# Designing a minibinder for the Mapvirus tail terminator

The target is the Mapvirus tail terminator.

Target sequence: MKTLLFPRPKLLARTFLKEQLPAFGADMPVEHRNPDPLPERWVRLDTESGPQTLGTLDVFITAYIYNKRDSSQAEEDSGLVRSLMHDAPGVAIPYPGGPADFPWVVRSRHISGPSDLGDEDLPGASMYRVITQWTLHYLKEIST

Starting binder: SREEQEKYVRDFEKEVKEYKKSLEAEVGPEGIEDPSGLSPDELKKHLFYKFMQSLLANMKKLAQ

Here is the predicted structure of the unmutated complex.
């Protein structure tokens, strides 16, 4: 009987965006919590794992795209994040303990957004939400 | 369930076919069969296509 381990979705998504965004002039912090102190623009990530089936894992990746002052920039950044997350299949993403140049994301589906929601805890900032479903390849097998 | 696994395989197989069609539009049918003349970017896409085929085959085996 074989048990499958999967790459950590939050780390994988953070790594992906940190590698892709700079080429578009959008190098910004990508974290699972709001940075302290708050920068001018940033992305916060949340993940929720769904079913594991046939050697793959479905996950929902929620990205919150912020700008402290510039709502047009936040909207533009959110559209870029939407497109990058959608086009992730086949892109090599480094992952600790995994093979080099490996395409961890094997399928991507757009779920929602960009949605202009704002954040009650940051009333002066703009926030857009993008939700993407990724399907991940397993990291390794563990035999029993 | 068995039915859920079969649907998952059919859905992924459709994804592989759509990727092949997009790649074929870019490189032509001969570029699918013989990757030796592809640019580095085209070759990466071809390798991912082959990876998807291998994953689909493994899914079908596991679903048996």
């Amino acid at each position: 009987m074989k048990t499958l381990l999967f790459p950590r979705p939050k780390l994988l998504a953070r790594t992906f965006l940190k590698e892709q965004l700079p080429a578009f002039g959008a190098d910004m912090p990508v974290e699972h919590r709001n940075p302290d102190p708050l920068p001018e623009r940033w992305v916060r990530l949340d993940t929720e794992s769904g079913p594991q089936t046939l050697g793959t894992l479905d996950v929902f990746i929620t990205a919150y795209i912020y700008n402290k002052r510039d709502s047009s920039q936040a909207e533009e950044d959110s559209g870029l994040v939407r497109s990058l997350m959608h086009d992730a299949p086949g892109v090599a993403i480094p992952y600790p303990g995994g093979p080099a140049d490996f395409p961890w994301v094997v399928r991507s589906r757009h779920i929602s957004g960009p949605s202009d929601l704002g954040d009650e805890d940051l009333p002066g900032a703009s926030m857009y939400r993008v939700i993407t479903q990724w399907t991940l390849h397993y990291l390794k097998e563990i035999s029993t | 369930s068995r039915e859920e696994q079969e649907k998952y395989v059919r859905d992924f197989e459709k994804e592989v076919k759509e990727y092949k069609k997009s790649l074929e539009a870019e490189v032509g049918p001969e570029g699918i069969e013989d990757p030796s003349g592809l640019s580095p970017d085209e070759l990466k896409k071809h390798l991912f296509y082959k990876f998807m085929q291998s994953l689909l085959a493994n899914m079908k085996k596991l679903a048996q």

All structures and binding effects here are computed estimates, untested by experiment.

## 1. F51T+L62Y

Problem: In helix 3, binder Phe51 rests against target Phe102, Pro103, Val106 and His137, and binder Leu62 against target Leu54. Does F51T+L62Y gain or lose predicted affinity?

Solution: It loses predicted affinity, and no reliable pose emerges. Threonine may be too short to replace the ring, but either mutation could be responsible.

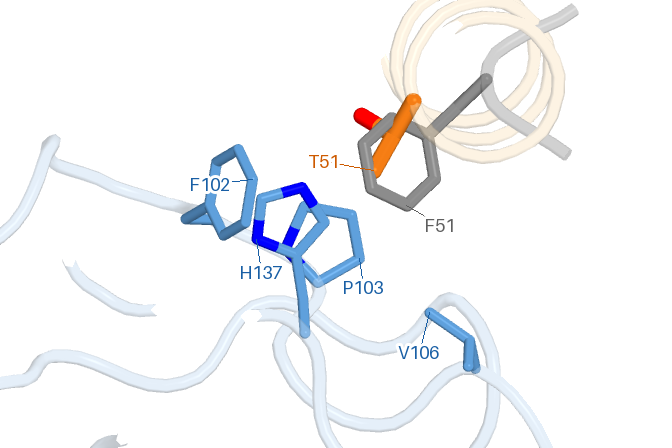
F51T near target Phe102, Pro103, Val106 and His137, with the old side chain gray, the new one orange and target residues blue. In every panel, a dashed line is a polar contact in that particular model; the discussion ignores those that don't recur across predictions.

## 2. F12E

Problem: Binder Phe12, in helix 1, only grazes target Val106. Can F12E be regarded as beneficial?

Solution: No, it is predicted to be very detrimental, with no dependable pose. With so little target contact, the ring may mainly support the binder's own helix packing.

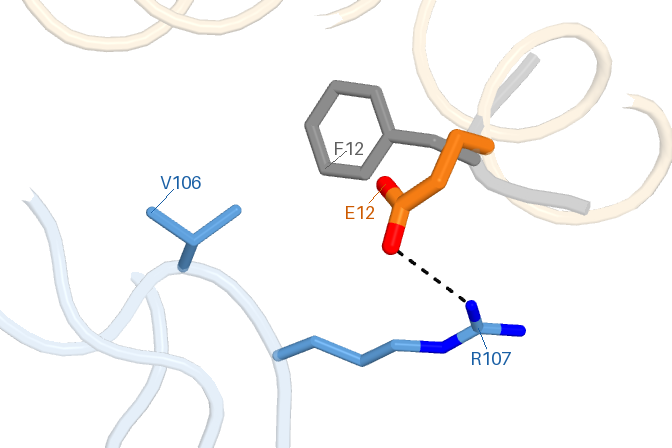
F12E near target Val106 and Arg107.

## 3. F12H

Problem: F12H puts a different ring at that binder position beside target Val106. Should it be considered a gain-of-binding variant?

Solution: No, predicted binding falls sharply and the placement is uncertain. A ring alone is apparently insufficient; phenylalanine's hydrophobicity probably matters.

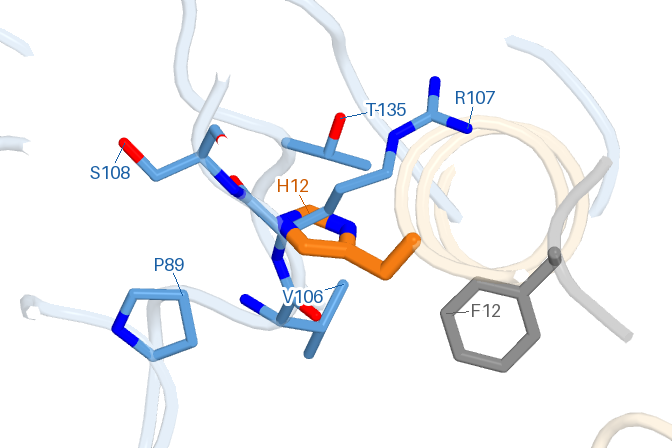
F12H overlaid on the earlier pose, near target Val106 and Arg107.

## 4. F48R+L55M

Problem: In helix 3, binder Phe48 contacts target Pro89, Gly90, Pro103 and Val106, while binder Leu55 meets target Thr56 and Val106. How does F48R+L55M compare with the running best?

Solution: It is predicted to bind far worse, without a trustworthy pose. Arginine's charge plausibly suits this nonpolar patch poorly, though the two effects cannot be separated.

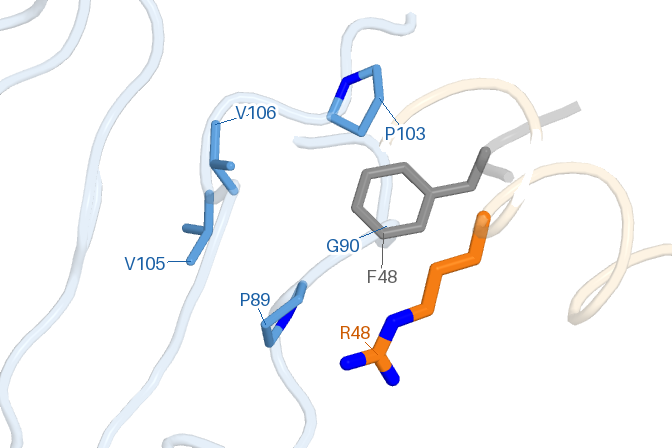
F48R near target Pro89, Gly90, Pro103 and Val106.

## 5. M59K

Problem: Binder Met59, in helix 3, lies against the target's loop residue Leu54. Is M59K predicted to improve on the running best?

Solution: No, it is a large step backward, with no convincing pose. Lysine is similarly long and flexible, but probably brings charge where leucine needs a nonpolar partner.

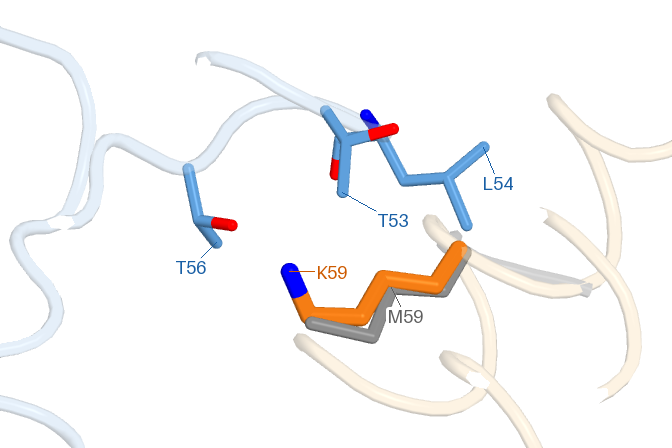
M59K overlaid on the earlier pose, near target Thr53, Leu54 and Thr56.

## 6. F48Y+M52L

Problem: Binder Phe48 covers the patch around target Pro89 and Pro103; binder Met52, one turn along, brushes target Val106. Does F48Y+M52L gain or lose affinity?

Solution: It loses predicted affinity and has no reliable pose. Tyrosine's hydroxyl may fit the patch poorly, but this variant alone cannot assign the loss.

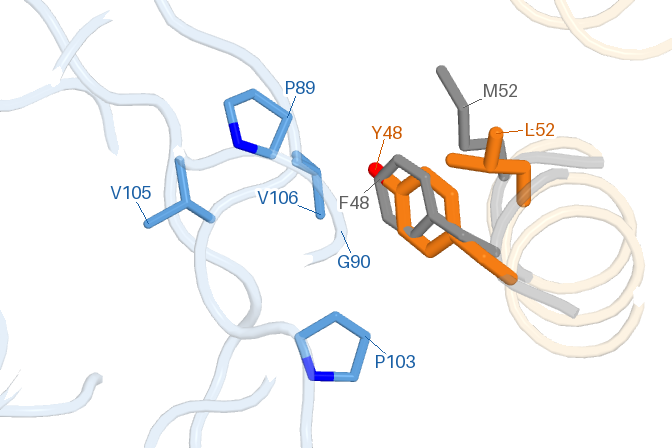
F48Y+M52L near target Pro89, Gly90, Pro103 and Val106.

## 7. M52L+S54A

Problem: Binder Met52 grazes target Val106, and binder Ser54, also in helix 3, has no lasting target contact. Is M52L+S54A beneficial?

Solution: Yes, it is predicted to be beneficial and becomes the running best. Binder Leu52 still only grazes target Val106 and binder Ala54 makes no steady contact, but binder Ala63 now meets target Leu54. Alanine may stabilize the helix, although neither mutation can be credited alone. Since Leu52 is tolerated here, F48Y is the likelier cause of the previous loss.

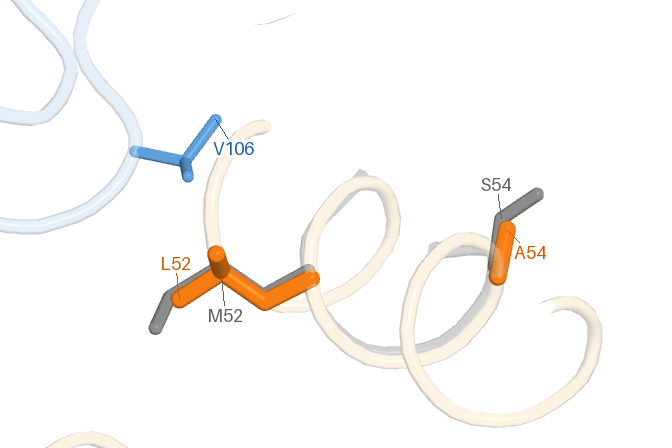
M52L+S54A near target Val106.

## 8. F48Q

Problem: Binder Phe48 lies across target Pro89, Gly90, Pro103 and Val106. Is F48Q a gain-of-binding variant?

Solution: No, it loses much of its predicted binding, and its pose is unresolved. A polar amide probably cannot replace a flat, nonpolar face against prolines.

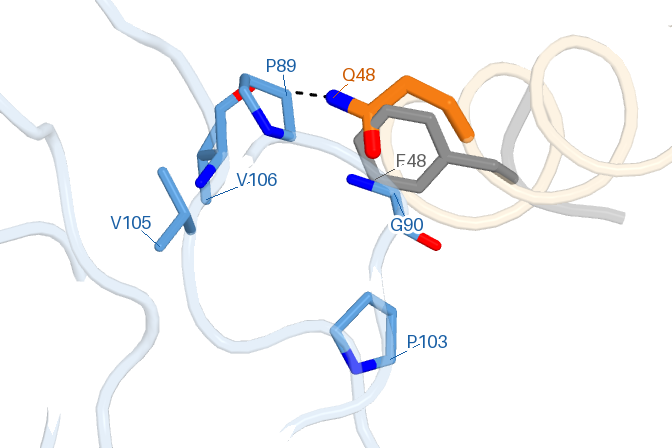
F48Q near target Pro89, Gly90, Pro103 and Val106.

## 9. K61R

Problem: Binder Lys61, near the end of helix 3, makes no steady target contact. Following K61R, how does the binder compare with the running best?

Solution: It is predicted to bind better, so K61R is carried forward. Arg61 also lacks a steady contact in this model. Elsewhere, binder Tyr8 gains target Leu54 and binder Leu55 gains target His137, while binder Glu15 loses target Arg107. These shifts do not clearly explain the gain.

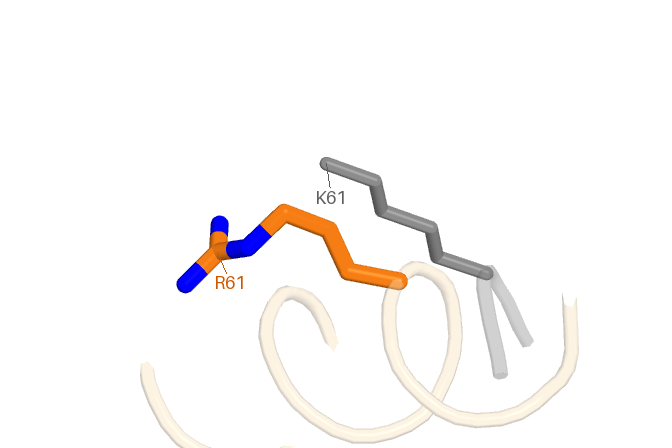
K61R, with no target residue close enough to draw.

## 10. Q5H+L62E

Problem: Binder Gln5 in helix 1 and Leu62 in helix 3 both touch target Leu54. Is Q5H+L62E predicted to be an improvement?

Solution: No, it is a major step backward, leaving no credible pose. Glutamate beside an exposed leucine is a plausible cause, but Q5H may contribute.

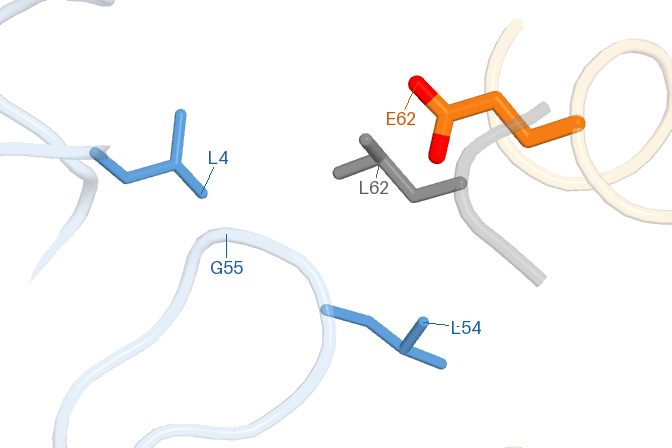
L62E overlaid on the earlier pose, near target Leu4, Leu54 and Gly55.

## 11. Y8R

Problem: Binder Tyr8, in helix 1, contacts target Thr53 and Leu54 and hydrogen-bonds to target Thr56. Does Y8R gain or lose affinity?

Solution: It loses predicted affinity heavily, and the placement becomes uncertain. A positive charge may be unwelcome near target Arg107.

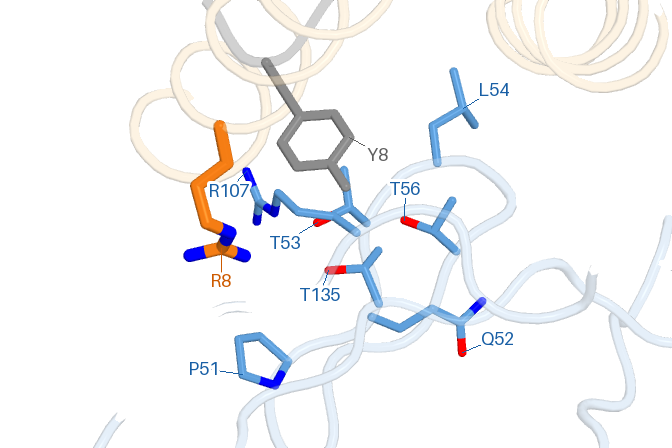
Y8R near target Thr53, Leu54, Thr56 and Arg107.

## 12. L55F

Problem: Binder Leu55 sits against target Val106 and His137. Can L55F be regarded as beneficial?

Solution: No, it is predicted to be strongly detrimental. The ring reaches target Gly55, Thr56, His137 and Tyr138 but leaves Val106. Binder Tyr8 adds packing against target Thr56 and a hydrogen bond to target Arg107. The bulkier side chain probably distorts the fit despite these extra contacts.

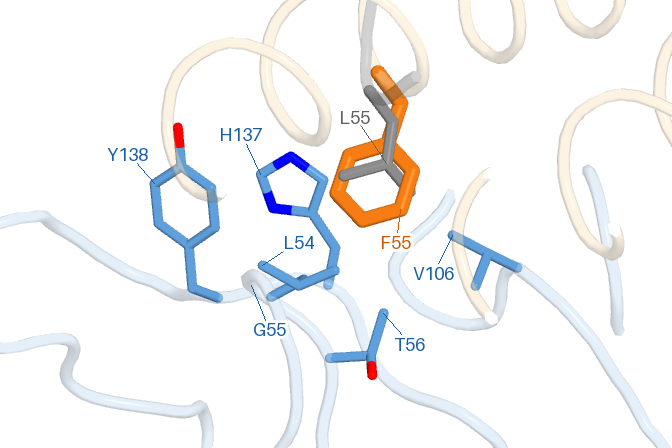
L55F near target Gly55, Thr56, Val106, His137 and Tyr138.

## 13. F48S

Problem: Binder Phe48 spans target Pro89, Gly90, Pro103 and Val106. Should F48S be considered a gain-of-binding variant?

Solution: No, predicted binding drops steeply, with no dependable pose. Small, polar serine likely leaves the patch uncovered.

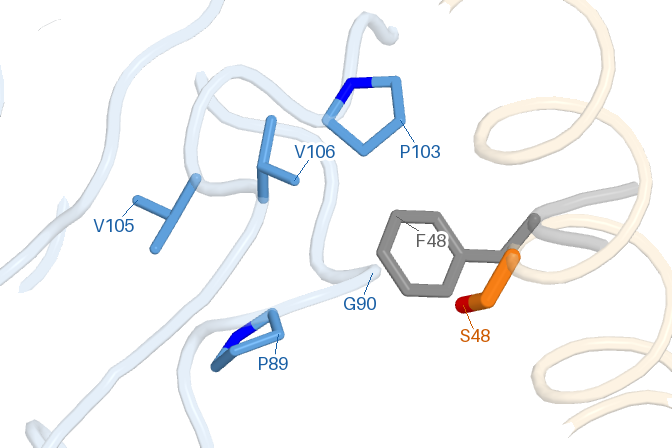
F48S near target Pro89, Gly90, Pro103 and Val106.

## 14. Y8Q

Problem: Binder Tyr8 touches target Thr53 and Leu54 and hydrogen-bonds to target Thr56. How does Y8Q compare with the running best?

Solution: It is predicted to bind comparably, and Tyr8 stays. Glutamine keeps the contact with target Thr53 and hydrogen-bonds to the backbone of target Leu54, while binder Ala63 loses its contact with that leucine. A neutral hydrogen-bonding group apparently suffices here.

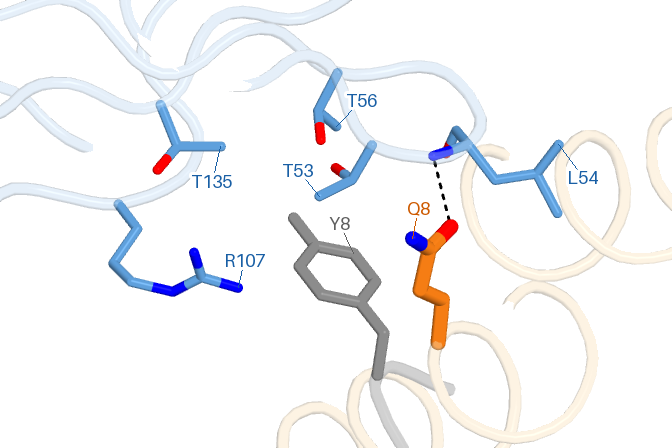
Y8Q near target Thr53, Leu54 and Thr56.

## 15. F51H

Problem: Binder Phe51 contacts target Phe102, Pro103, Val106 and His137. Is F51H predicted to improve on the running best?

Solution: Yes, it is an improvement and is carried forward. Histidine gives up target Val106, keeps the other partners and hydrogen-bonds to the Pro103 backbone. Binder Leu52 now settles against target Val106, and binder Leu55 reaches target Tyr138. The smaller ring probably preserves packing while satisfying a backbone polar group.

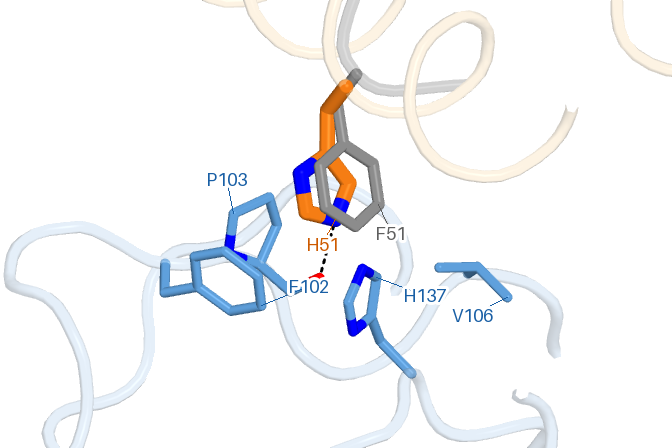
F51H near target Phe102, Pro103, Val106 and His137.

## 16. L52A

Problem: Binder Leu52 now rests on target Val106. Does L52A gain or lose affinity?

Solution: It loses predicted affinity. Alanine makes no steady target contact, binder His51 loses its backbone hydrogen bond, and binder Leu55 loses target Val106. Leucine's bulk seems to help seat its neighbors.

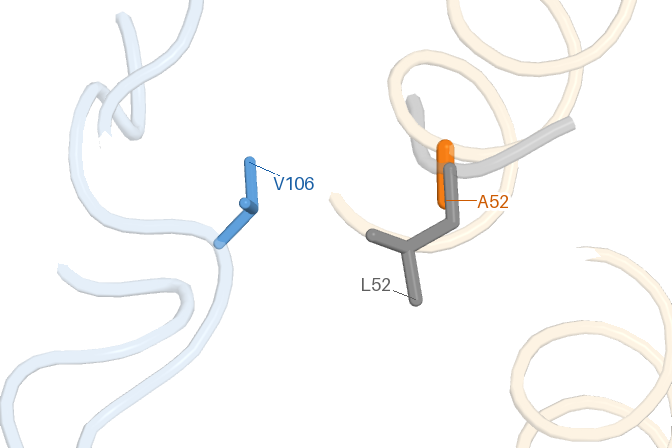
L52A near target Val106.

## 17. H51N+N58E

Problem: Binder His51 contacts target Phe102, Pro103 and His137 and hydrogen-bonds to the Pro103 backbone. Binder Asn58, in helix 3, touches and hydrogen-bonds to target Tyr138. Is H51N+N58E beneficial?

Solution: No, it is predicted to be detrimental. Binder Asn51 only brushes target Phe102 and Pro103. Binder Glu58 still touches target Tyr138, but loses the hydrogen bond and sits near negatively charged target Glu141. Lost ring packing and charge repulsion could both contribute.

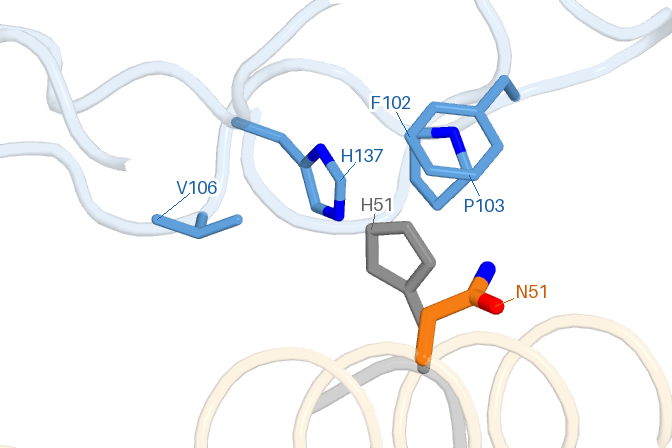
H51N near target Phe102, Pro103, Val106 and His137.

## 18. L55I

Problem: Binder Leu55 contacts target Val106, His137 and Tyr138. Is L55I a gain-of-binding variant?

Solution: No, the predicted loss is large. Isoleucine keeps target Val106 and His137 but misses Tyr138. Binder His51 loses its packing and hydrogen bond with target Pro103, and binder Leu52 loses target Val106, although binder Glu15 regains target Arg107. Branching nearer the backbone probably shifts how the helix sits.

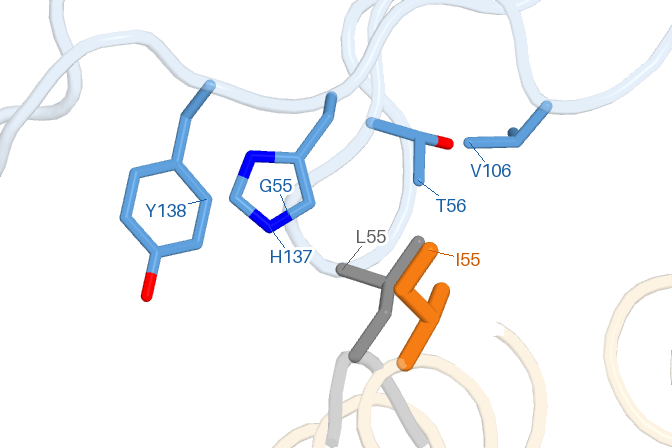
L55I near target Val106, His137 and Tyr138.

## 19. F12Y

Problem: Binder Phe12 now lightly touches target Arg107. Following F12Y, how does the binder compare with the running best?

Solution: It is predicted to bind worse. Tyrosine makes no steady target contact, though binder Glu15 meets target Arg107. As with glutamate and histidine, added polarity may disturb the binder's own packing.

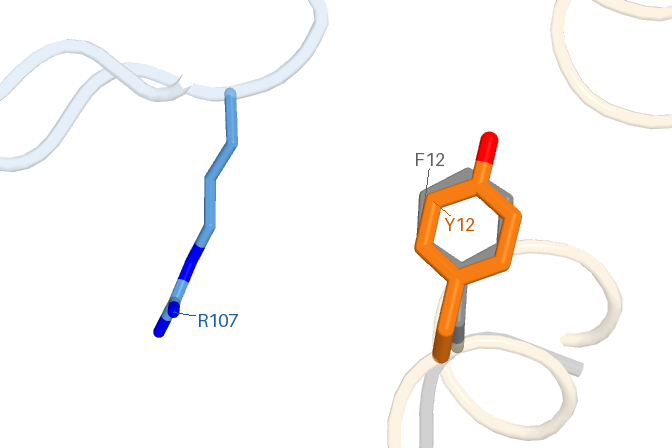
F12Y near target Arg107.

## What this target wants from a binder

The overall best is variant 15, carrying F51H+M52L+S54A+K61R, and it is predicted to bind far better than the start.

Final binder: SREEQEKYVRDFEKEVKEYKKSLEAEVGPEGIEDPSGLSPDELKKHLFYKHLQALLANMKRLAQ

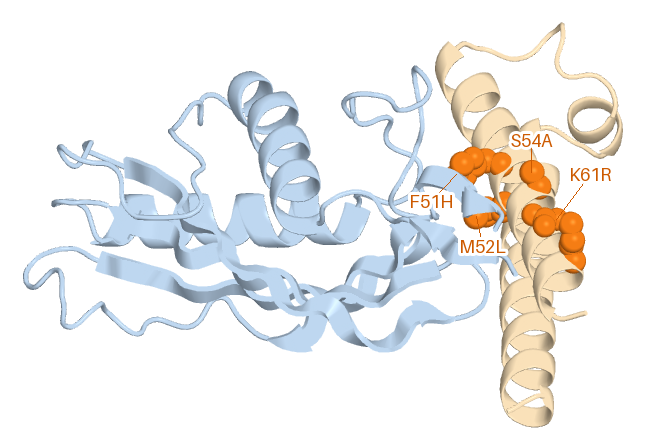
The final complex, with the target pale blue, the binder pale orange and the mutated side chains as orange spheres.

The predictions favor an interface carried mainly by helix 3. Binder position 48 needs phenylalanine over the target's Pro89, Gly90, Pro103 and Val106 patch. Position 51 does best with histidine, which combines ring packing with a hydrogen bond to the target's Pro103 backbone. Leucines suit binder positions 52 and 55 around target Val106, and binder Asn58 hydrogen-bonds to target Tyr138.

Target Leu54 appears to want uncharged neighbors, supplied by binder Gln5, Tyr8, Met59, Leu62 and Ala63; glutamine also serves at position 8. In the final model, binder Glu15 forms a salt bridge with target Arg107, and binder Arg61 forms one with target Glu141 despite lying near the like charge of target Lys2.

The predictions argue against polar replacements for binder Phe12 or Phe48, positive charge at positions 8 and 59, shortening Leu52, and exchanging Leu55 for phenylalanine or isoleucine. Negative charge at binder positions 58 and 62 also looks unfavorable, though each is seen only alongside another mutation.